# Side-chain choices in a minibinder for PolC-type DNA polymerase III

The target is PolC-type DNA polymerase III from an unclassified Mycoplasma, and the sequence shown may be a single domain of it. The site combines a helix bearing exposed hydrophobic side chains, several loops and a cluster of acidic residues.

Target sequence: MYPNSYIVLDIETTGLSPNLHEITEIAAIKVINNQVAERFSKLVKINGPLPDFISKLTHITWDMLQNQAPIEKVMQDFIEFIQDLPLIGHNIVRFDIKFLQHYAIKTQGHVFTNEIIDTLMLSRNRLRLPNYKLGTICDYYFIPYDASENHRALADCEVTLECYKFLTK

Starting minibinder, 67 residues: GVDAIMARLYKLDSFPEVLAYVEEAADAGLNMYEVKSLAYYYPVQQIKRGNTQFDRDEVLEFIKSIN

A model of the two together, with the target as the first chain:
Amino acid sequence: MYPNSYIVLDIETTGLSPNLHEITEIAAIKVINNQVAERFSKLVKINGPLPDFISKLTHITWDMLQNQAPIEKVMQDFIEFIQDLPLIGHNIVRFDIKFLQHYAIKTQGHVFTNEIIDTLMLSRNRLRLPNYKLGTICDYYFIPYDASENHRALADCEVTLECYKFLTK
Amino acid sequence: GVDAIMARLYKLDSFPEVLAYVEEAADAGLNMYEVKSLAYYYPVQQIKRGNTQFDRDEVLEFIKSIN
Repeated sequence: MYPNSYIVLDIETTGLSPNLHEITEIAAIKVINNQVAERFSKLVKINGPLPDFISKLTHITWDMLQNQAPIEKVMQDFIEFIQDLPLIGHNIVRFDIKFLQHYAIKTQGHVFTNEIIDTLMLSRNRLRLPNYKLGTICDYYFIPYDASENHRALADCEVTLECYKFLTK
Repeated sequence: GVDAIMARLYKLDSFPEVLAYVEEAADAGLNMYEVKSLAYYYPVQQIKRGNTQFDRDEVLEFIKSIN
């Protein structure tokens, strides 16, 4: 039995390792009894300048980030938002949770003990596809998604939510 | 430019293909600062979106080798 109240989340980062890289955006959708209740979307102030060519690709500029709250405040708000609800994301086990856990411990002394449901793993168990990229699952369910573009974190949350709904029917 | 480099990268679906492109770009005399930086960025996005043809440790080793 899959939960009907949960958080779908996605993050943007400057790289692959939380020891070396920073979170630039945290997005989440809170679903209560199978209905969207609230959305969370926060950009995060970072320490280094963002190269112009990265800004062109991500549509996230240095100037956008400099006026945002630091990771300490954004993490505090995120922890309060998600409470003890299950956390859902695509490749969340191998990517997002590593960053979120690192920064929650570092800034808040908080360890996430929430149930984790990875839509990559869920799709591998439920479907027979050539691969389990987010775009491939979206194509299978006819969910609009352009894999040849970079998307803001909340947009990826929306499609991941739709994938989860199809995967758990 | 950056746009042309990214147009090529978006057609690649594995890290070995990205590495082959980096060598091709060097032979063609492209701006290797831009090529190498984007050849890091693109694999990060592929891993995030669940493309298992990009191995996290191999991509990290590449990132370390270009800095």

All structures and outcomes described here are computed, and none comes from an experiment.

The binder's third helix runs across the site, from target Phe53 and Leu57, past Leu16, to Asp10, Glu12 and Asp156. Its first and fourth helices add flanking contacts. Each variant makes one mutation in the template, meaning the best binder so far, and is compared with it.

## 1. Val44 to Leu

Does changing Val44 to Leu improve predicted binding over the template?

Prediction: No, modelled binding declines. Val44, in helix 3, rests against target Gly15 and Leu16. Leucine keeps both contacts and also reaches target Phe95, so the contacts alone do not explain the decline. The larger side chain may fit less comfortably.

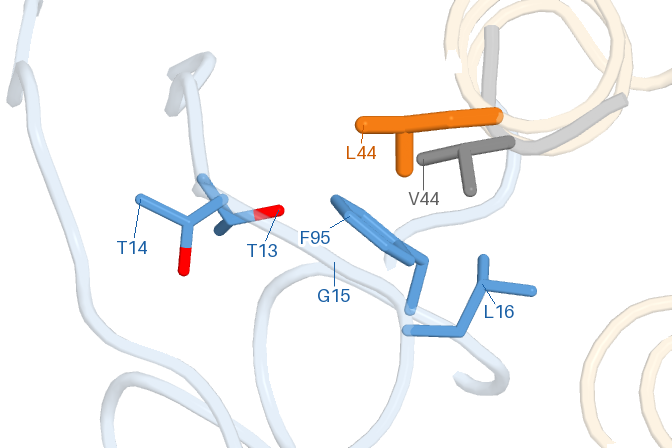
Val44 to Leu, with the old side chain gray, the new one orange and target residues, including Gly15, Leu16 and Phe95, blue. Throughout, dashed lines are the polar contacts of just the one model drawn; the description keeps to bonds found in a majority of the models.

## 2. Tyr41 to Ser

How does Tyr41 to Ser affect the computed favourability of binding?

Prediction: It drops sharply. Tyr41, in helix 3, lies against target Ile54, Leu57 and Thr58 and hydrogen-bonds to Asn150. With serine, the binder cannot be placed reliably. A small polar side chain probably leaves this largely hydrophobic patch uncovered.

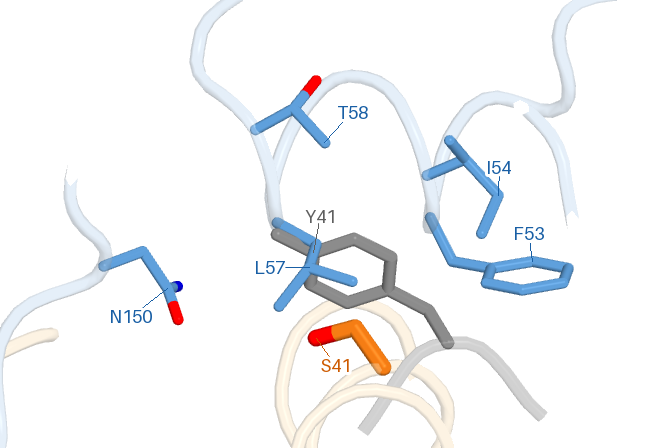
Tyr41 to Ser, with target Ile54, Leu57, Thr58 and Asn150.

## 3. Tyr41 to Met

If Tyr41 were changed to Met, would predicted binding suffer?

Prediction: No, it is expected to improve greatly. Methionine gives up target Thr58 and the hydrogen bond to Asn150, keeps Ile54 and Leu57, and adds Thr14. Elsewhere, binder Tyr10 meets target Leu57, binder Glu34 meets target Phe53, and binder Arg49 hydrogen-bonds to target Asn150. A flexible nonpolar chain may fill the space that serine cannot, while letting the binder settle better than a rigid ring does. This variant becomes the template.

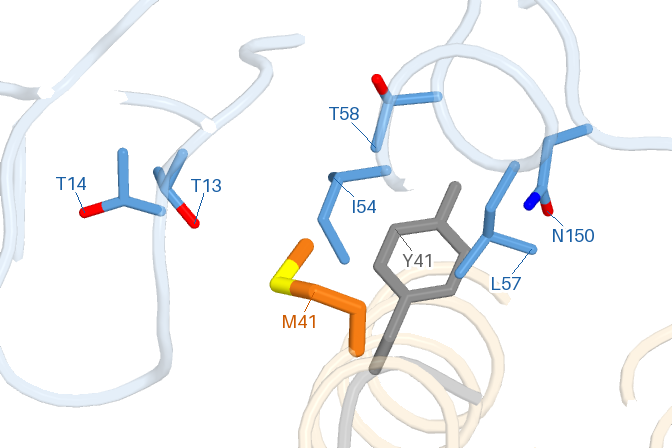
Tyr41 to Met, with target Thr14, Ile54, Leu57 and Asn150.

## 4. Lys48 to Asn

What is the verdict on Lys48 to Asn?

Prediction: Unfavourable, with much weaker modelled binding. Lys48, near the end of helix 3, forms salt bridges with target Asp10 and Glu12. Asparagine preserves a hydrogen bond to the backbone of target Ile11 and contact with Phe95, but loses the bridges. That points to the positive charge as a major contribution.

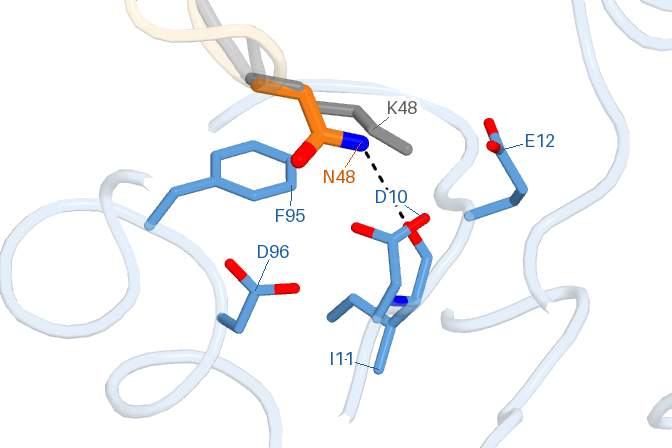
Lys48 to Asn, with target Asp10, Ile11, Glu12 and Phe95.

## 5. Ile47 to Gln

Is the Ile47 to Gln variant expected to bind better than the template?

Prediction: No, computed binding declines steeply. Ile47, in helix 3, leans on target Leu16 while its backbone hydrogen-bonds to target Asn91. The glutamine variant yields no trustworthy arrangement. Since glutamine could offer the same backbone bond, the likelier cause is the loss of a hydrophobic partner for Leu16.

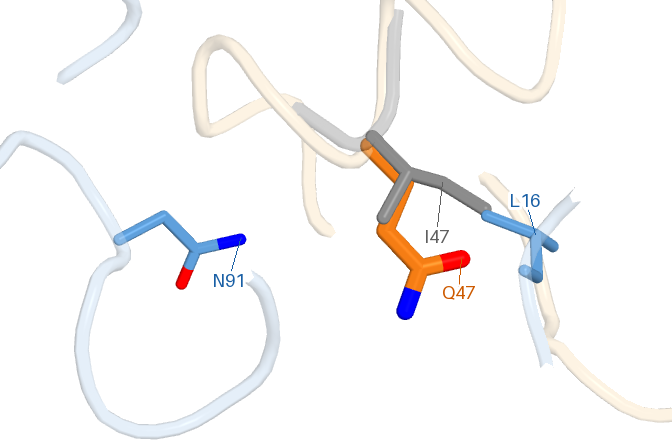
Ile47 to Gln, with target Leu16 and Asn91.

## 6. Arg56 to Tyr

What does Arg56 to Tyr do to the modelled favourability of binding?

Prediction: It is essentially unaffected. Arg56, in helix 4, hydrogen-bonds to the backbone of target Leu16 but sits near the like charge of target Lys98. Tyrosine keeps the bond, removes that pairing and lies against Leu16. These apparent gains bring no clear benefit, and the template keeps arginine.

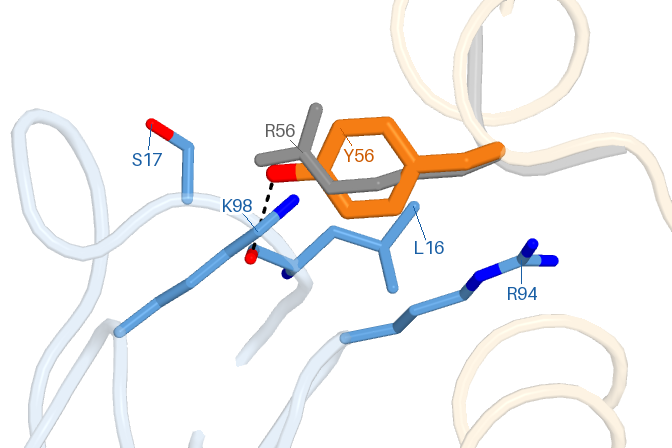
Arg56 to Tyr, with target Leu16 and Lys98.

## 7. Met6 to Val

Would predicted binding suffer from changing Met6 to Val?

Prediction: No, modelled binding improves. Met6, in helix 1, touches target Leu57, whereas valine touches both Lys56 and Leu57. The compact, branched side chain may sit more snugly against this target helix. Val6 joins Met41 in the template.

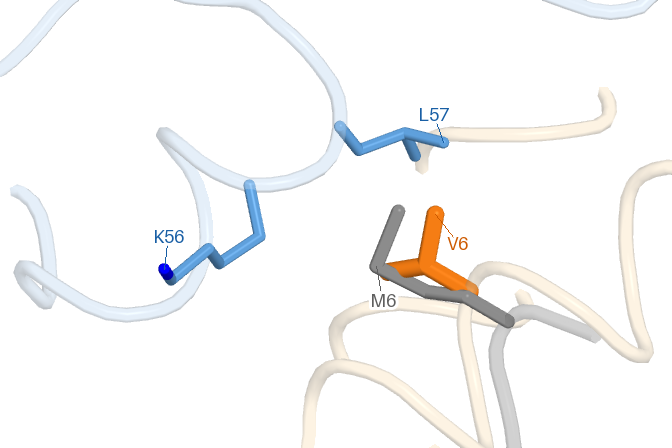
Met6 to Val, with target Lys56 and Leu57.

## 8. Tyr10 to Phe

What is the verdict on Tyr10 to Phe?

Prediction: Neutral, with computed binding about the same. From helix 1, either ring contacts target Leu57, Ser148, Glu149 and Asn150. Removing the hydroxyl costs a hydrogen bond to the Asn150 backbone, and binder Gln45 switches its own hydrogen bond from target Asn150 to Glu12. The hydroxyl appears dispensable, though Tyr10 stays.

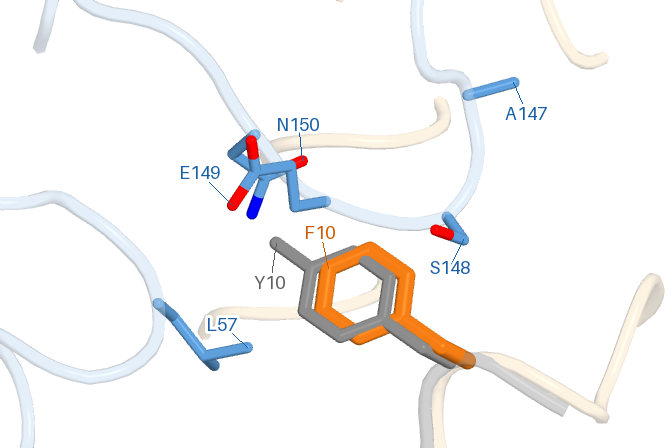
Tyr10 to Phe, with target Leu57, Ser148, Glu149 and Asn150.

## 9. Lys48 to Tyr

Does Lys48 to Tyr improve on the template's predicted binding?

Prediction: No, it declines severely. In this template, Lys48 pairs with target Asp10, Glu12 and Asp156. The tyrosine variant has no dependable bound structure. Like asparagine, tyrosine offers no positive charge to the acidic cluster, and its ring may also be hard to accommodate.

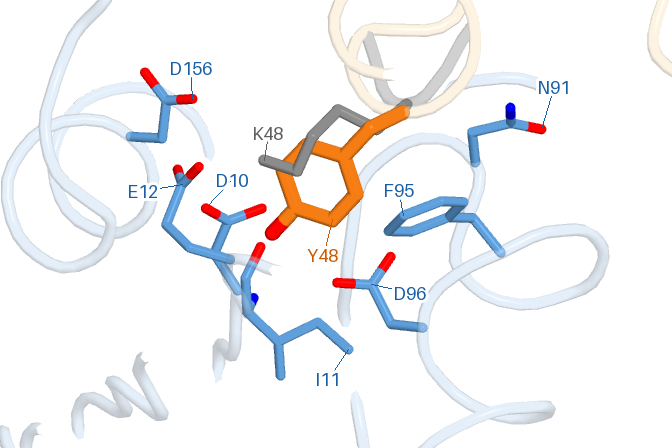
Lys48 to Tyr, overlaid on the template's pose, with target Asp10, Glu12 and Asp156.

## 10. Val44 to Gln

How does the computed favourability of binding respond to Val44 to Gln?

Prediction: It goes down a long way. Glutamine retains valine's contacts with target Gly15, Leu16 and Phe95 and adds a hydrogen bond to Thr13. However, binder Val6, Tyr33 and Leu38 lose touch with target Lys56, Phe53 and Ile54, respectively. Together with the leucine result, this suggests that longer side chains here disturb the binder's seating.

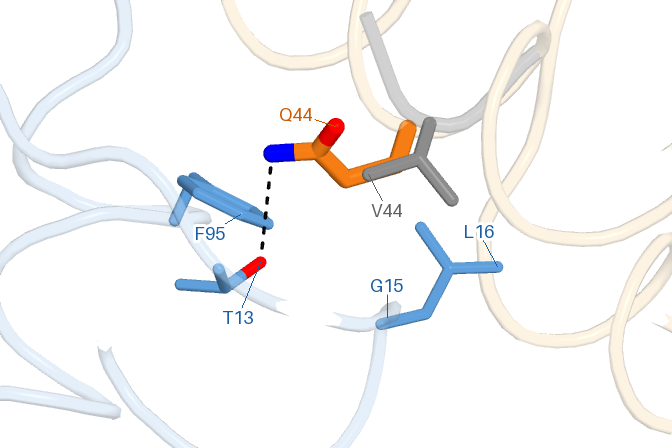
Val44 to Gln, with target Thr13, Gly15, Leu16 and Phe95.

## 11. Ile63 to Glu

If Ile63 were changed to Glu, would modelled binding suffer?

Prediction: No, it is expected to improve. Ile63, in helix 4, makes no lasting contact with the target. Glutamate hydrogen-bonds to target His21, and its carboxylate is a good acceptor for a histidine ring, which plausibly explains the gain. Glu63 is carried forward in the template.

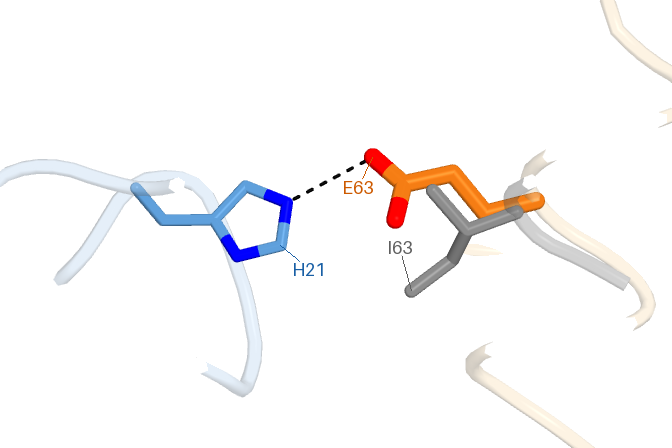
Ile63 to Glu, with target His21.

## 12. Leu38 to Gln

How does Leu38 to Gln fare?

Prediction: Unfavourably, with far weaker computed binding. Leu38, in helix 3, nestles against target Phe53, Ile54 and Leu57. Glutamine keeps only Phe53, and neighbouring contacts shift: binder Met41 trades target Thr14 for Leu57, which binder Tyr42 no longer touches. A polar amide is probably costly to bury against this hydrophobic surface.

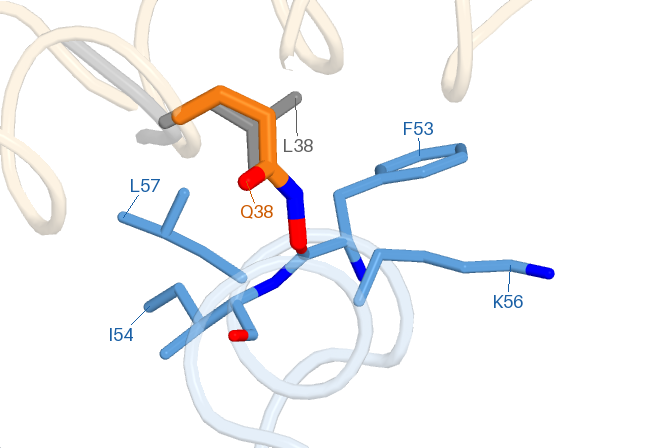
Leu38 to Gln, with target Phe53, Ile54 and Leu57.

## 13. Arg49 to Ile

Is predicted binding better with Arg49 to Ile than with the template?

Prediction: No, it is much worse. At the end of helix 3, Arg49 forms salt bridges with target Glu12 and Asp156 and hydrogen-bonds to Tyr145, Asn150 and the His151 backbone. Its own backbone pairs with that of target Leu134. Isoleucine leaves the binder's placement uncertain, presumably because a short hydrocarbon cannot sustain this polar network.

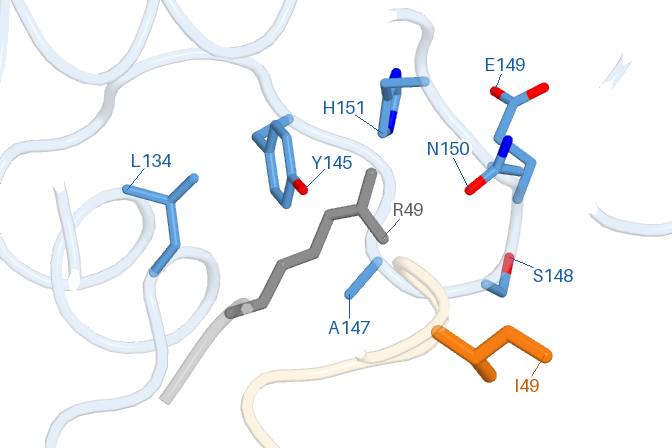
Arg49 to Ile, overlaid on the template's pose, with target Leu134, Tyr145, Asn150 and His151.

## 14. Asn51 to Asp

How is the modelled favourability of binding affected by Asn51 to Asp?

Prediction: It hardly changes. Asn51, in a binder loop, rests against target Lys133. Aspartate adds a salt bridge to that lysine, but binder Asp13 loses its own bridge there, and binder Arg49 loses its bridge to target Glu12. The changes may cancel, and Asn51 stays.

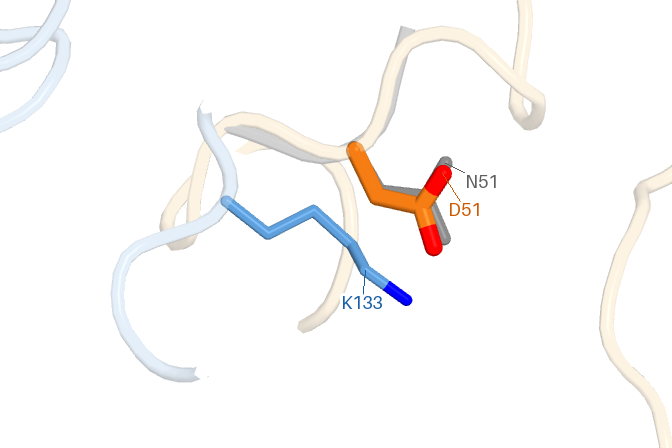
Asn51 to Asp, with target Lys133.

## 15. Tyr10 to Met

Would Tyr10 to Met harm predicted binding?

Prediction: No, it is expected to hold steady. Methionine keeps target Leu57 and Glu149 but loses Ser148 and the bond to the Asn150 backbone. Among other shifts, binder Met41 picks up target Leu57 and Thr58. As with phenylalanine, a sizeable nonpolar side chain seems sufficient. The template is unchanged.

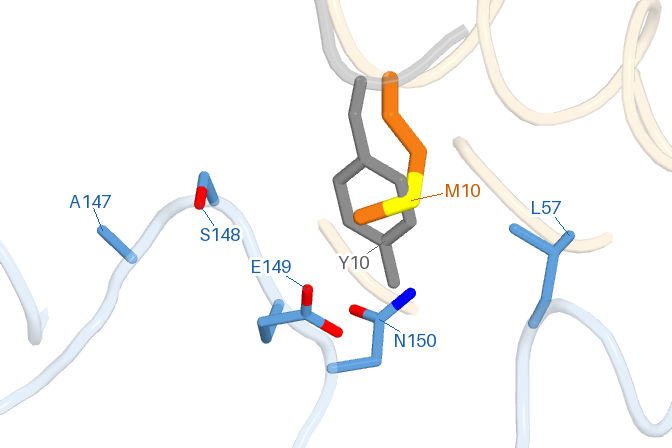
Tyr10 to Met, with target Leu57, Ser148, Glu149 and Asn150.

## 16. Leu38 to Val

What is the verdict on Leu38 to Val?

Prediction: Neutral, with modelled binding on a par. Valine keeps target Phe53 and loses Ile54 and Leu57, just as glutamine does. Those lost contacts therefore cannot alone explain glutamine's large penalty, and staying hydrophobic seems to matter more than reach. Leu38 remains in the template.

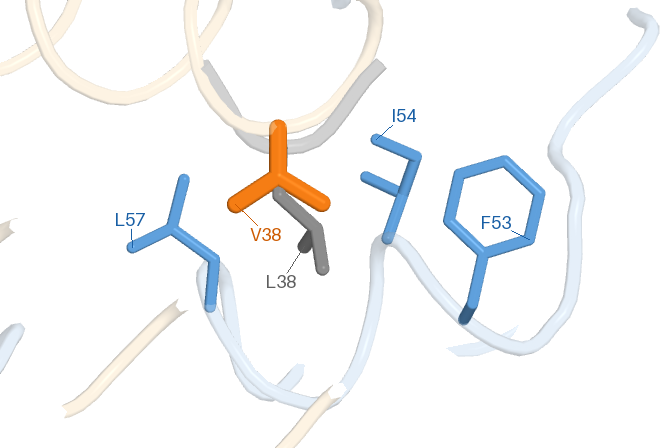
Leu38 to Val, with target Phe53, Ile54 and Leu57.

## 17. Gly50 to Trp

Does Gly50 to Trp give better computed binding than the template?

Prediction: No, it falls sharply. Gly50, in a binder loop, only grazes the target. Tryptophan contacts target Asn91, Arg94, Leu120 and Tyr132, but binder Arg49 loses its salt bridge to target Glu12 and its bonds to the Leu134 and His151 backbones. Added bulk, or the loss of glycine's backbone freedom, may displace the arginine.

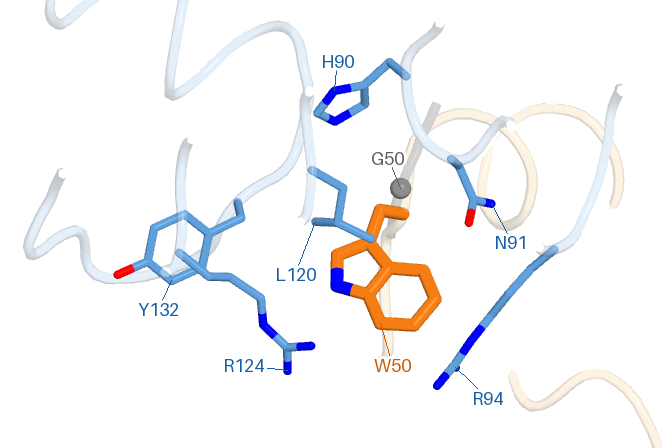
Gly50 to Trp, with target Asn91, Arg94, Leu120 and Tyr132.

## 18. Asp3 to Asn

What does Asp3 to Asn do to the predicted favourability of binding?

Prediction: It stays about level. Asp3, in helix 1, forms a salt bridge with target Lys56, which asparagine merely brushes. Binder Gln45 also loses its hydrogen bond to target Asn150. The bridge may be worth little because water competes for both charges. The template keeps Asp3.

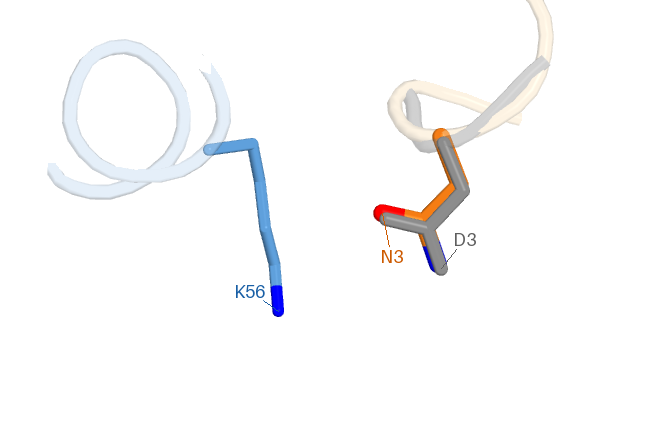
Asp3 to Asn, with target Lys56.

## What this target wants from a binder

The best design carries Met6 to Val, Tyr41 to Met and Ile63 to Glu. It is predicted to bind far better than the starting design, and its interface is modelled with confidence.

Final sequence: GVDAIVARLYKLDSFPEVLAYVEEAADAGLNMYEVKSLAYMYPVQQIKRGNTQFDRDEVLEFEKSIN

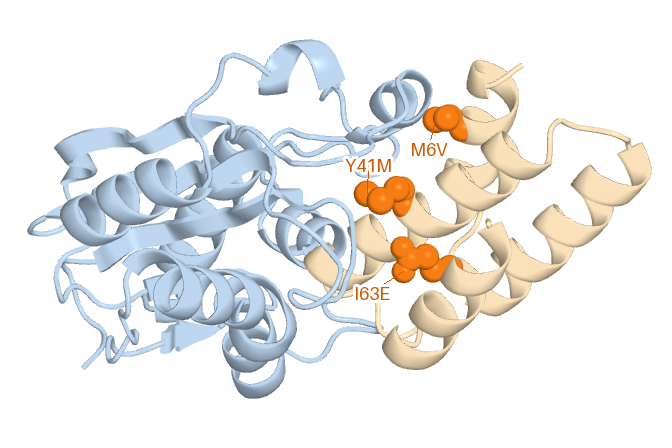
The final complex, with the target pale blue, the binder pale orange and the side chains that differ from the start as orange spheres.

The predictions favour an interface carried by binder helix 3. At its end, Lys48 and Arg49 supply long, positive side chains for target Asp10, Glu12 and Asp156, with a small Gly50 beside them. Earlier in the helix, nonpolar side chains of suitable size do best: leucine or valine at 38 against target Phe53, methionine at 41 against target Thr14 and Ile54, and valine at 44 and isoleucine at 47 against target Leu16.

On the flanks, the predictions favour a compact valine at binder position 6 and a glutamate at 63 to hydrogen-bond with target His21. Binder positions 3, 10, 51 and 56 tolerate the replacements tried.

The binder changes they advise against are removing the charge at 48 or 49, placing polar side chains at 38, 41 or 47, and enlarging 44 or 50, even when the larger residue makes new contacts.